# Side-chain replacements in a minibinder against an archaeal RNA 2',3'-cyclic phosphodiesterase

## Starting design

The starting design was a 63-residue, three-helix minibinder modelled against an RNA 2',3'-cyclic phosphodiesterase from unclassified Candidatus Micrarchaeota.

Target sequence: MMLFFAVELPDEVRERIFEAGRELEGKGISLVKKENLHITLKFIGEKSEHDAREIIKKASEISFESFSVRVVGVGAFPNERNARVIWVGAQADGLGELAHKIEEALEMEKEKFVGHITVARVKARVDLSEFFEKNKKAEFGEFLVNAFTLKKSTLSSQGALYENAGEFLREGKGRE

Starting binder sequence: MKSDKIIKELLKFIKTGNPSAFDILEDKMPKYYATGDKEKFDYFYSLYDELLDKFFKKFFKKK

Helix 2 of the binder lay across the target's strands and adjoining loops, meeting F43, F77, E111 and R121. Helix 3 ran past target R84, K123 and L155, while helix 1 touched target M2. All structures and outcomes were computed, and none was confirmed by experiment.

Each mutant was built on the running best, initially the starting design, and compared with it. Replacements always refer to the binder.

## F22I, E26K and F56V

Binder F22 rested on target R121, E26 formed a salt bridge with that arginine, and F56 lay against target S30 and R121 to K123. Bearing all three replacements, the binder was predicted to bind far less strongly. No reliable pose emerged. Charge reversal beside the arginine and the loss of aromatic surface were both plausible causes.

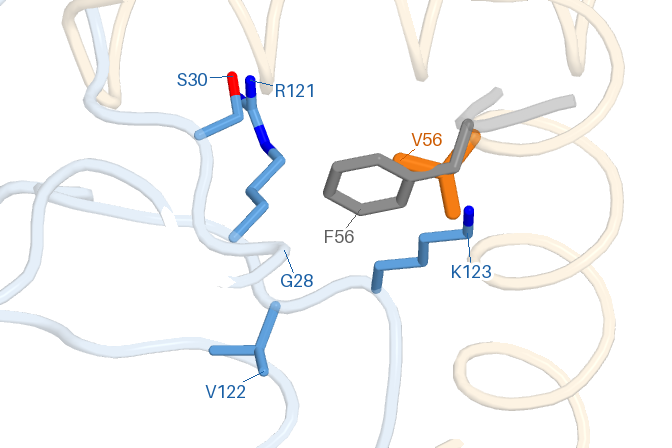
F56V superimposed on the earlier pose near target S30, R121 and K123, with the old side chain gray, the new one orange and target residues blue. Throughout, dashed lines are the polar contacts of just the one model drawn; some don't hold up in repeat predictions, and the text doesn't count them.

## D27Y

Binder D27, in helix 2, touched target F43 and sat near the like-charged E111. The predicted effect of tyrosine was strongly favorable, and this mutant became the running best. Y27 packed against target T40, K42, F43 and E111 and hydrogen-bonded to E111. The gain probably came from exchanging a repulsive carboxylate for a ring that covered more surface and carried a hydrogen-bond donor.

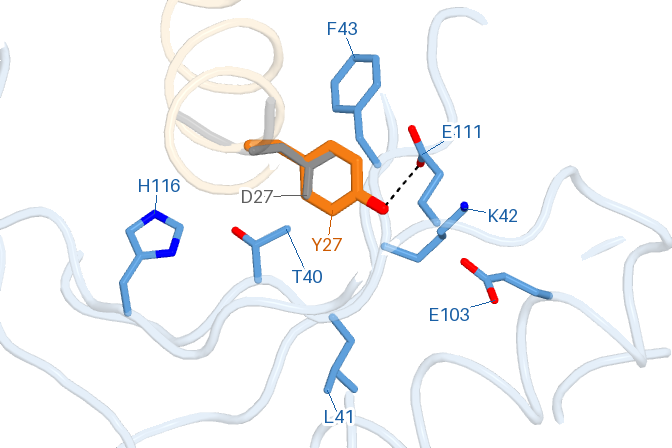
D27Y with target T40, K42, F43 and E111.

## Y33V and K58W

Binder Y33 leaned on target F77, whereas K58 only grazed target L155. With these replacements, binding was expected to weaken, and they were not kept. V33 still reached F77, W58 found no stable partner, and binder K31 lost its salt bridge to target E111. Valine may have covered F77 less well, although its effect was not isolated.

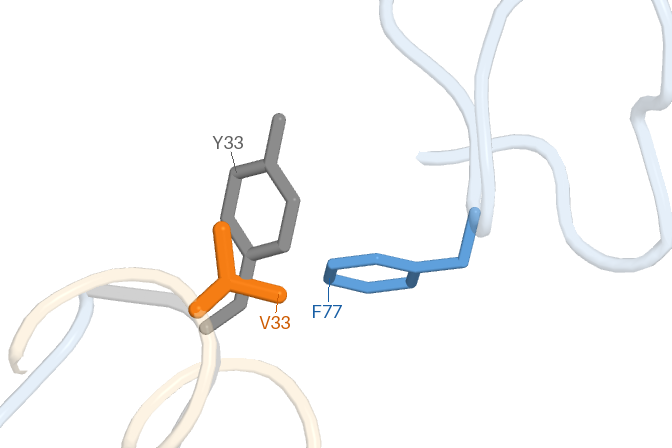
Y33V beside target F77.

## M29R

Binder M29, in helix 2, lay against target F77. The arginine mutant was judged likely to be a far worse binder. It could not be placed with confidence, suggesting that this nonpolar contact accommodated a charged group poorly.

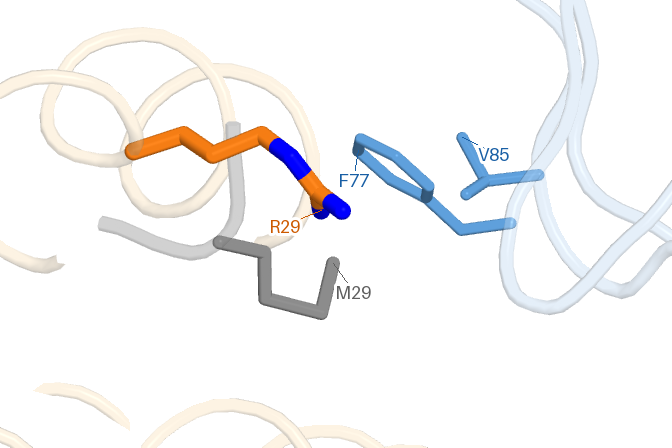
M29R superimposed on the earlier pose, with target F77 and V85.

## K31D and D49W

Binder K31 formed a salt bridge with target E111, and D49 paired with target R84 and R125. Carrying both replacements, the binder was predicted to bind much more weakly. Its position became uncertain. Each change removed a complementary charge, and the aspartate may also have been repelled by E111.

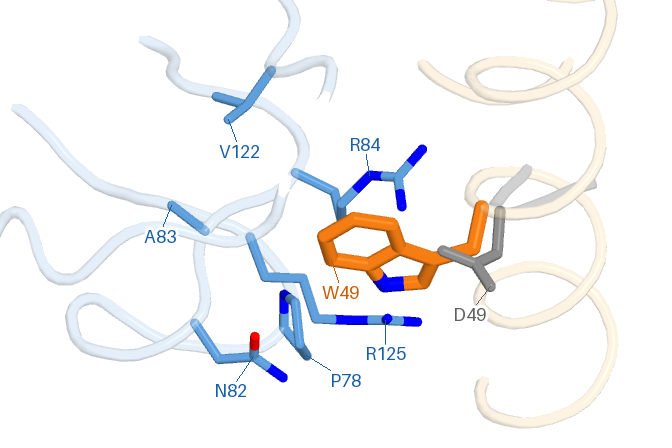
D49W superimposed on the earlier pose, with target R84 and R125.

## E26D and D49F

Besides pairing with target R121, binder E26 hydrogen-bonded to target T118 and made a backbone hydrogen bond with H116. D49 faced target R84 and R125. The computed effect was strongly unfavorable, and no dependable pose remained. Aspartate may have been too short for the glutamate's network, but the loss of charge at position 49 could also have been responsible.

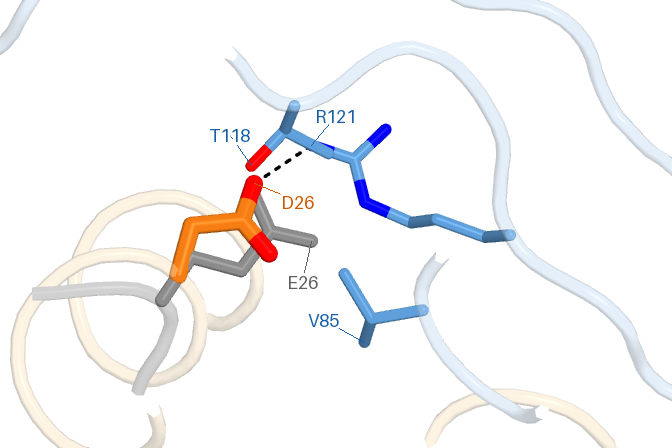
E26D with target V85, T118 and R121.

## Y48D and F59V

In helix 3, binder Y48 covered target V85, and F59 touched target L155 and S157. Once both were replaced, binding was expected to weaken sharply. The complex had no well-defined arrangement. Both changes removed aromatic surface, and an acid beside V85 may have been especially costly.

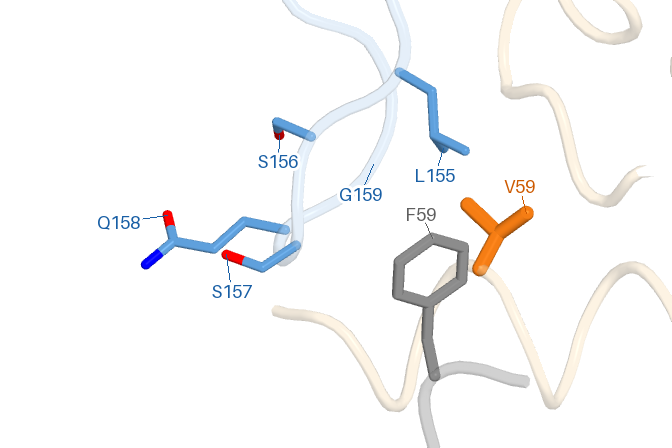
F59V superimposed on the earlier pose, with target L155, S157 and G159.

## K31Y and L52Q

Binder K31 lay along target E111 and K112, while L52 rested on target R84 and R121. This mutant was rated a probable large step down in binding, and it yielded no trustworthy pose. Glutamine may have suited the arginines' hydrocarbon stems less well than leucine, though the lysine's salt bridge was removed at the same time.

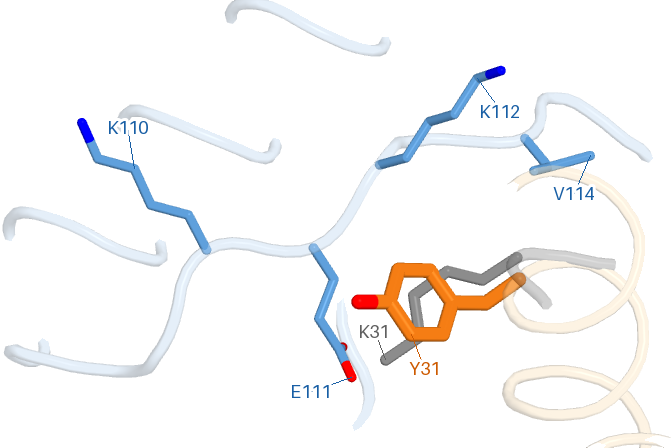
K31Y with target E111, K112 and V114.

## D23S and F59L

Binder D23 hydrogen-bonded to target S153 and Y162 and touched F4 and F43. F59 met target L155 and S157. With both replacements, the binder was predicted to bind about as strongly as before, and the running best stood. S23 retained only the F43 contact, and L59 had no persistent partner. The lost contacts apparently contributed little on balance.

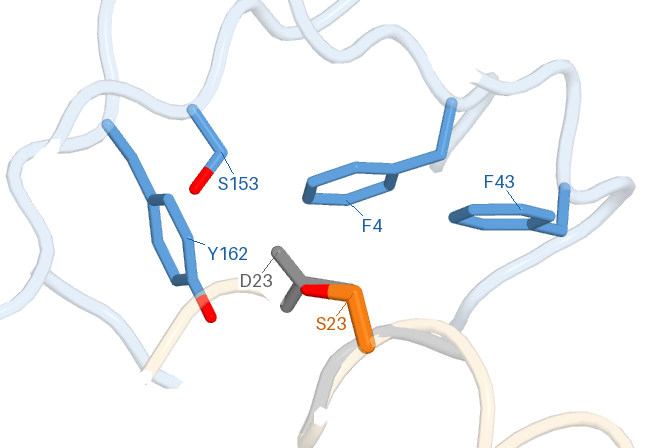
D23S with target F4, F43, S153 and Y162.

## P30I, D49N and F55L

Binder P30 nestled against target F77, V114 and H116, D49 paired with target R84 and R125, and F55 brushed target S30. The predicted effect was unfavorable. I30 additionally reached target W87, but N49 kept only a hydrogen bond to R84, and L55 made no lasting contact. Binder E26 also lost its backbone hydrogen bond with target H116. These polar losses may have outweighed the added packing.

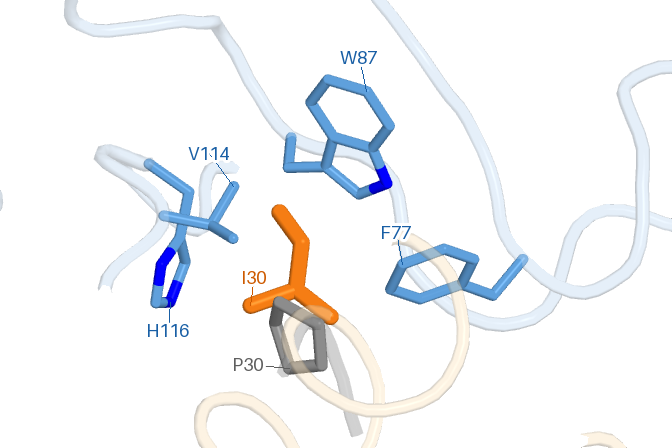
P30I with target F77, W87, V114 and H116.

## T35Y and L52E

Binder T35 touched target K112, and L52 lay on target R84 and R121. With this pair applied, binding was expected to fall steeply. No convincing pose was found, despite the positive charges around position 52. As with L52Q, this was consistent with a preference for nonpolar packing there, but the bulkier residue 35 could have contributed.

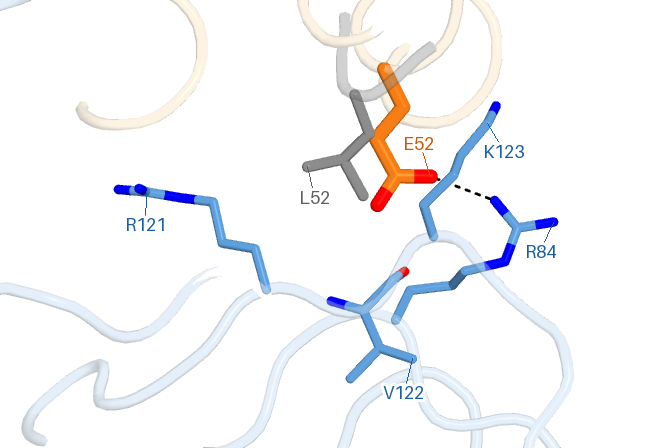
L52E with target R84, R121, V122 and K123.

## K2L and K31R

Binder K2 had no regular target contact, while K31 paired with target E111. The change was scored as probably neutral and was not retained. L2 remained unengaged, and R31 gave up the salt bridge but packed against target K112 and hydrogen-bonded to its backbone. One polar interaction may have compensated for the other, although helix 3 contacts also shifted.

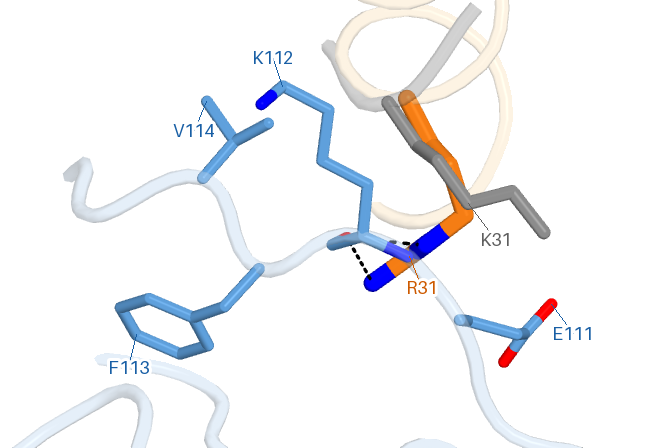
K31R with target E111, K112 and V114.

## E26R

Binder E26 engaged target H116, T118 and R121. Bearing arginine here, the binder was predicted to bind far less strongly, and it had no reliable placement. Because nothing else changed, the loss traced to position 26, where repulsion from R121 probably took the place of the salt bridge.

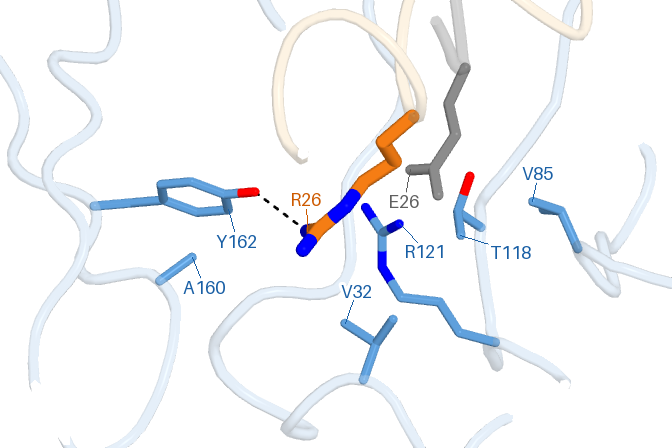
E26R with target V85, T118 and R121.

## E9R, K31E and Y45W

Binder E9 sat against the like-charged target E46, K31 paired with target E111, and Y45 touched target P78 and R84. The computed effect on binding was unfavorable. R9 gained a salt bridge to E46 and W45 extended to target F77, but E31 now lay near the like-charged E111. That repulsion may have outweighed both gains.

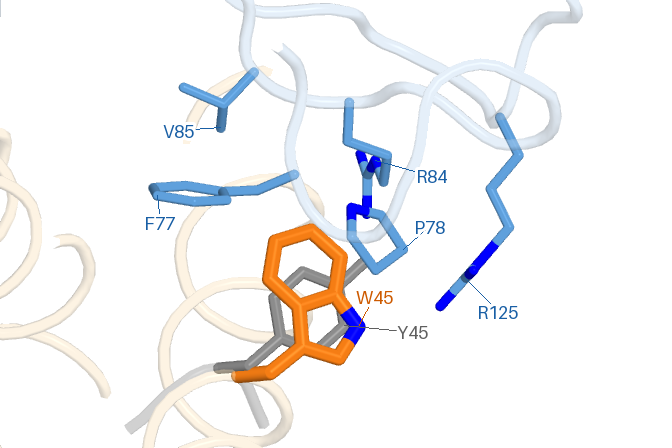
Y45W with target F77, P78 and R84.

## K31Y and F56Y

Binder K31 contacted target E111 and K112, and F56 spanned target S30 and R121 to K123. With tyrosine at both positions, binding was expected to weaken. Y31 kept its packing without the salt bridge, Y56 touched only K123, and binder M29 left target F77. The added hydroxyl at position 56 may have fitted poorly. Since K31Y allowed a pose here, L52Q became the likelier cause of the earlier, larger loss.

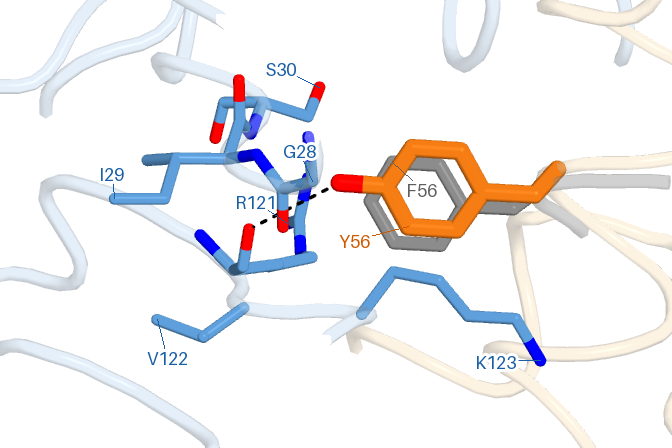
F56Y with target S30, R121, V122 and K123.

## E26F

Binder E26 made polar contacts with target H116, T118 and R121. The phenylalanine mutant was assessed as probably a much poorer binder, and its pose was unresolved. A neutral ring thus fared badly too, suggesting that the carboxylate's interactions were needed and that avoiding repulsion was not enough.

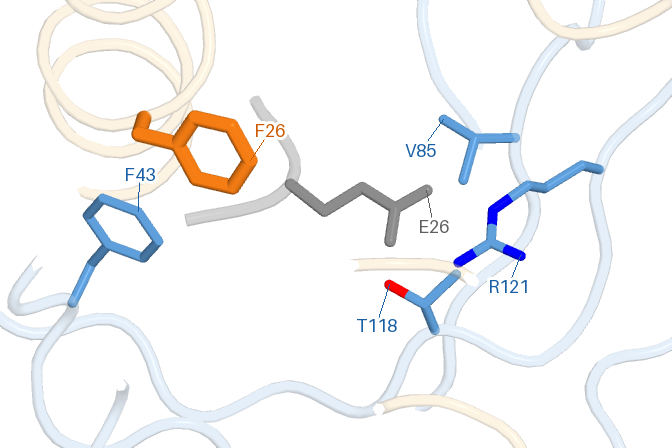
E26F superimposed on the earlier pose, with target V85, T118 and R121.

## S20T

Binder S20, early in helix 2, touched target M2. With threonine, predicted binding strength was essentially unchanged, and the replacement was not kept. T20 only skimmed target S153, T154 and L155, so an extra methyl group was perhaps too little to fill the space.

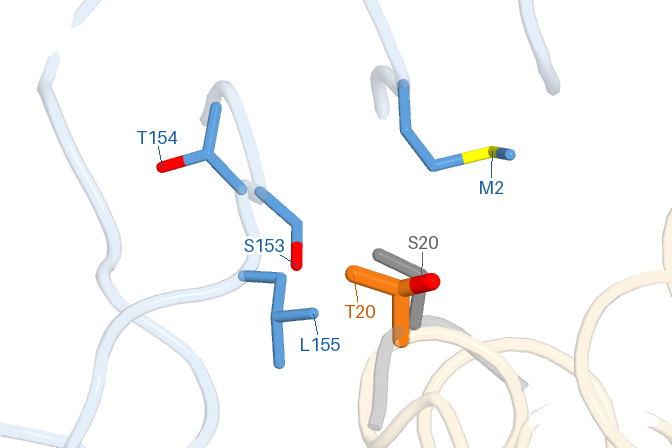
S20T with target M2, S153, T154 and L155.

## F13M and S20I

Binder F13 and S20 both rested on target M2. The predicted effect was favorable, and this mutant became the running best. M13 preserved the M2 contact, I20 packed against target M2, S153, T154 and L155, and binder N18 gained contact with L155. Isoleucine plausibly filled space that serine and threonine could not, although its contribution was not separated from that of M13.

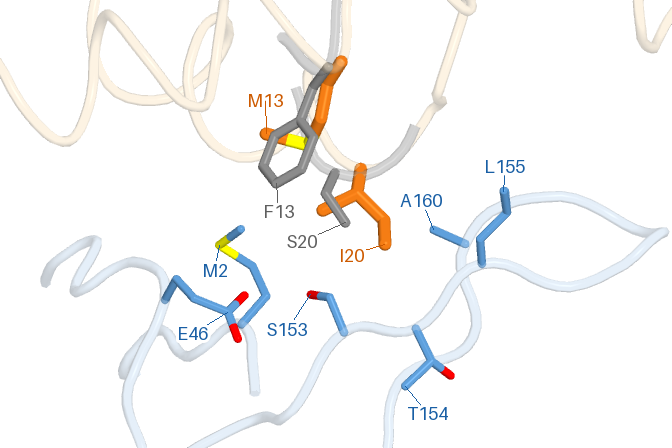
S20I and F13M with target M2, S153, T154 and L155.

## E9M, N18D and Y45L

By this stage binder E9 only grazed target M2 and E46, N18 touched target L155, and Y45 lay on target P78 and R84. With these replacements applied, binding was expected to strengthen, and all were carried forward. M9 packed against M2, D18 largely withdrew from L155, and L45 kept the tyrosine's partners. Binder F41 and Y48 gained contacts with target P78 and R84, respectively. Better nonpolar packing was a plausible explanation, but no single replacement could be credited.

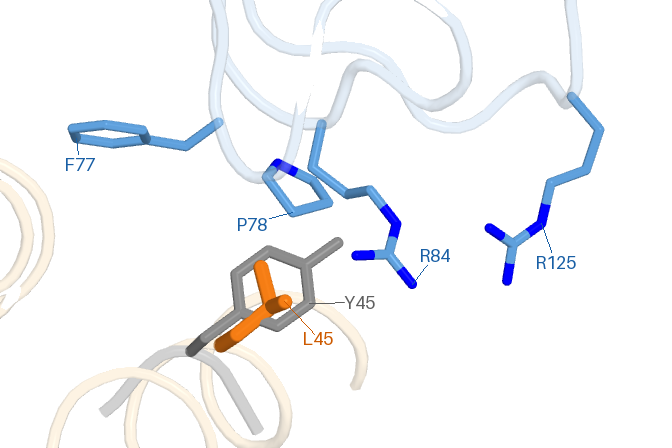
Y45L with target F77, P78 and R84.

## Final design

The best design combined E9M, F13M, N18D, S20I, D27Y and Y45L. It had a confidently modelled interface and was predicted to bind far better than the starting design.

Final binder sequence: MKSDKIIKMLLKMIKTGDPIAFDILEYKMPKYYATGDKEKFDYFLSLYDELLDKFFKKFFKKK

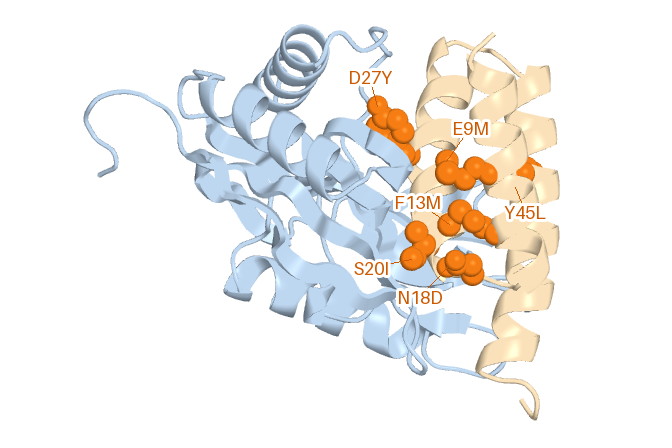
The final complex, with the target pale blue, the binder pale orange and side chains that differ from the start shown as orange spheres.

## What the predictions favored

The predictions favored a helix 2 anchored by glutamate at binder position 26, facing target T118 and R121, and tyrosine at 27, covering target K42 and F43 and hydrogen-bonding to E111. Methionine at binder position 29 was preferred to arginine against target F77, a patch also covered by binder P30, Y33 and F41.

Less directly, because they were changed in groups, binder positions 9, 13 and 20 appeared to favor nonpolar side chains around target M2. Helix 3 appeared to suit leucine at 52 and phenylalanine at 56 along target R121 to K123, and aspartate at 49 opposite target R84. Binder positions 23 and 59 tolerated smaller residues, and 31 accepted lysine or arginine.

The predictions argued against replacing binder E26, placing acids at positions 27 or 31 near target E111, and introducing polar or charged groups at the packing positions 29, 48 and 52. Added contacts were not sufficient in mutants that also gave up complementary charges.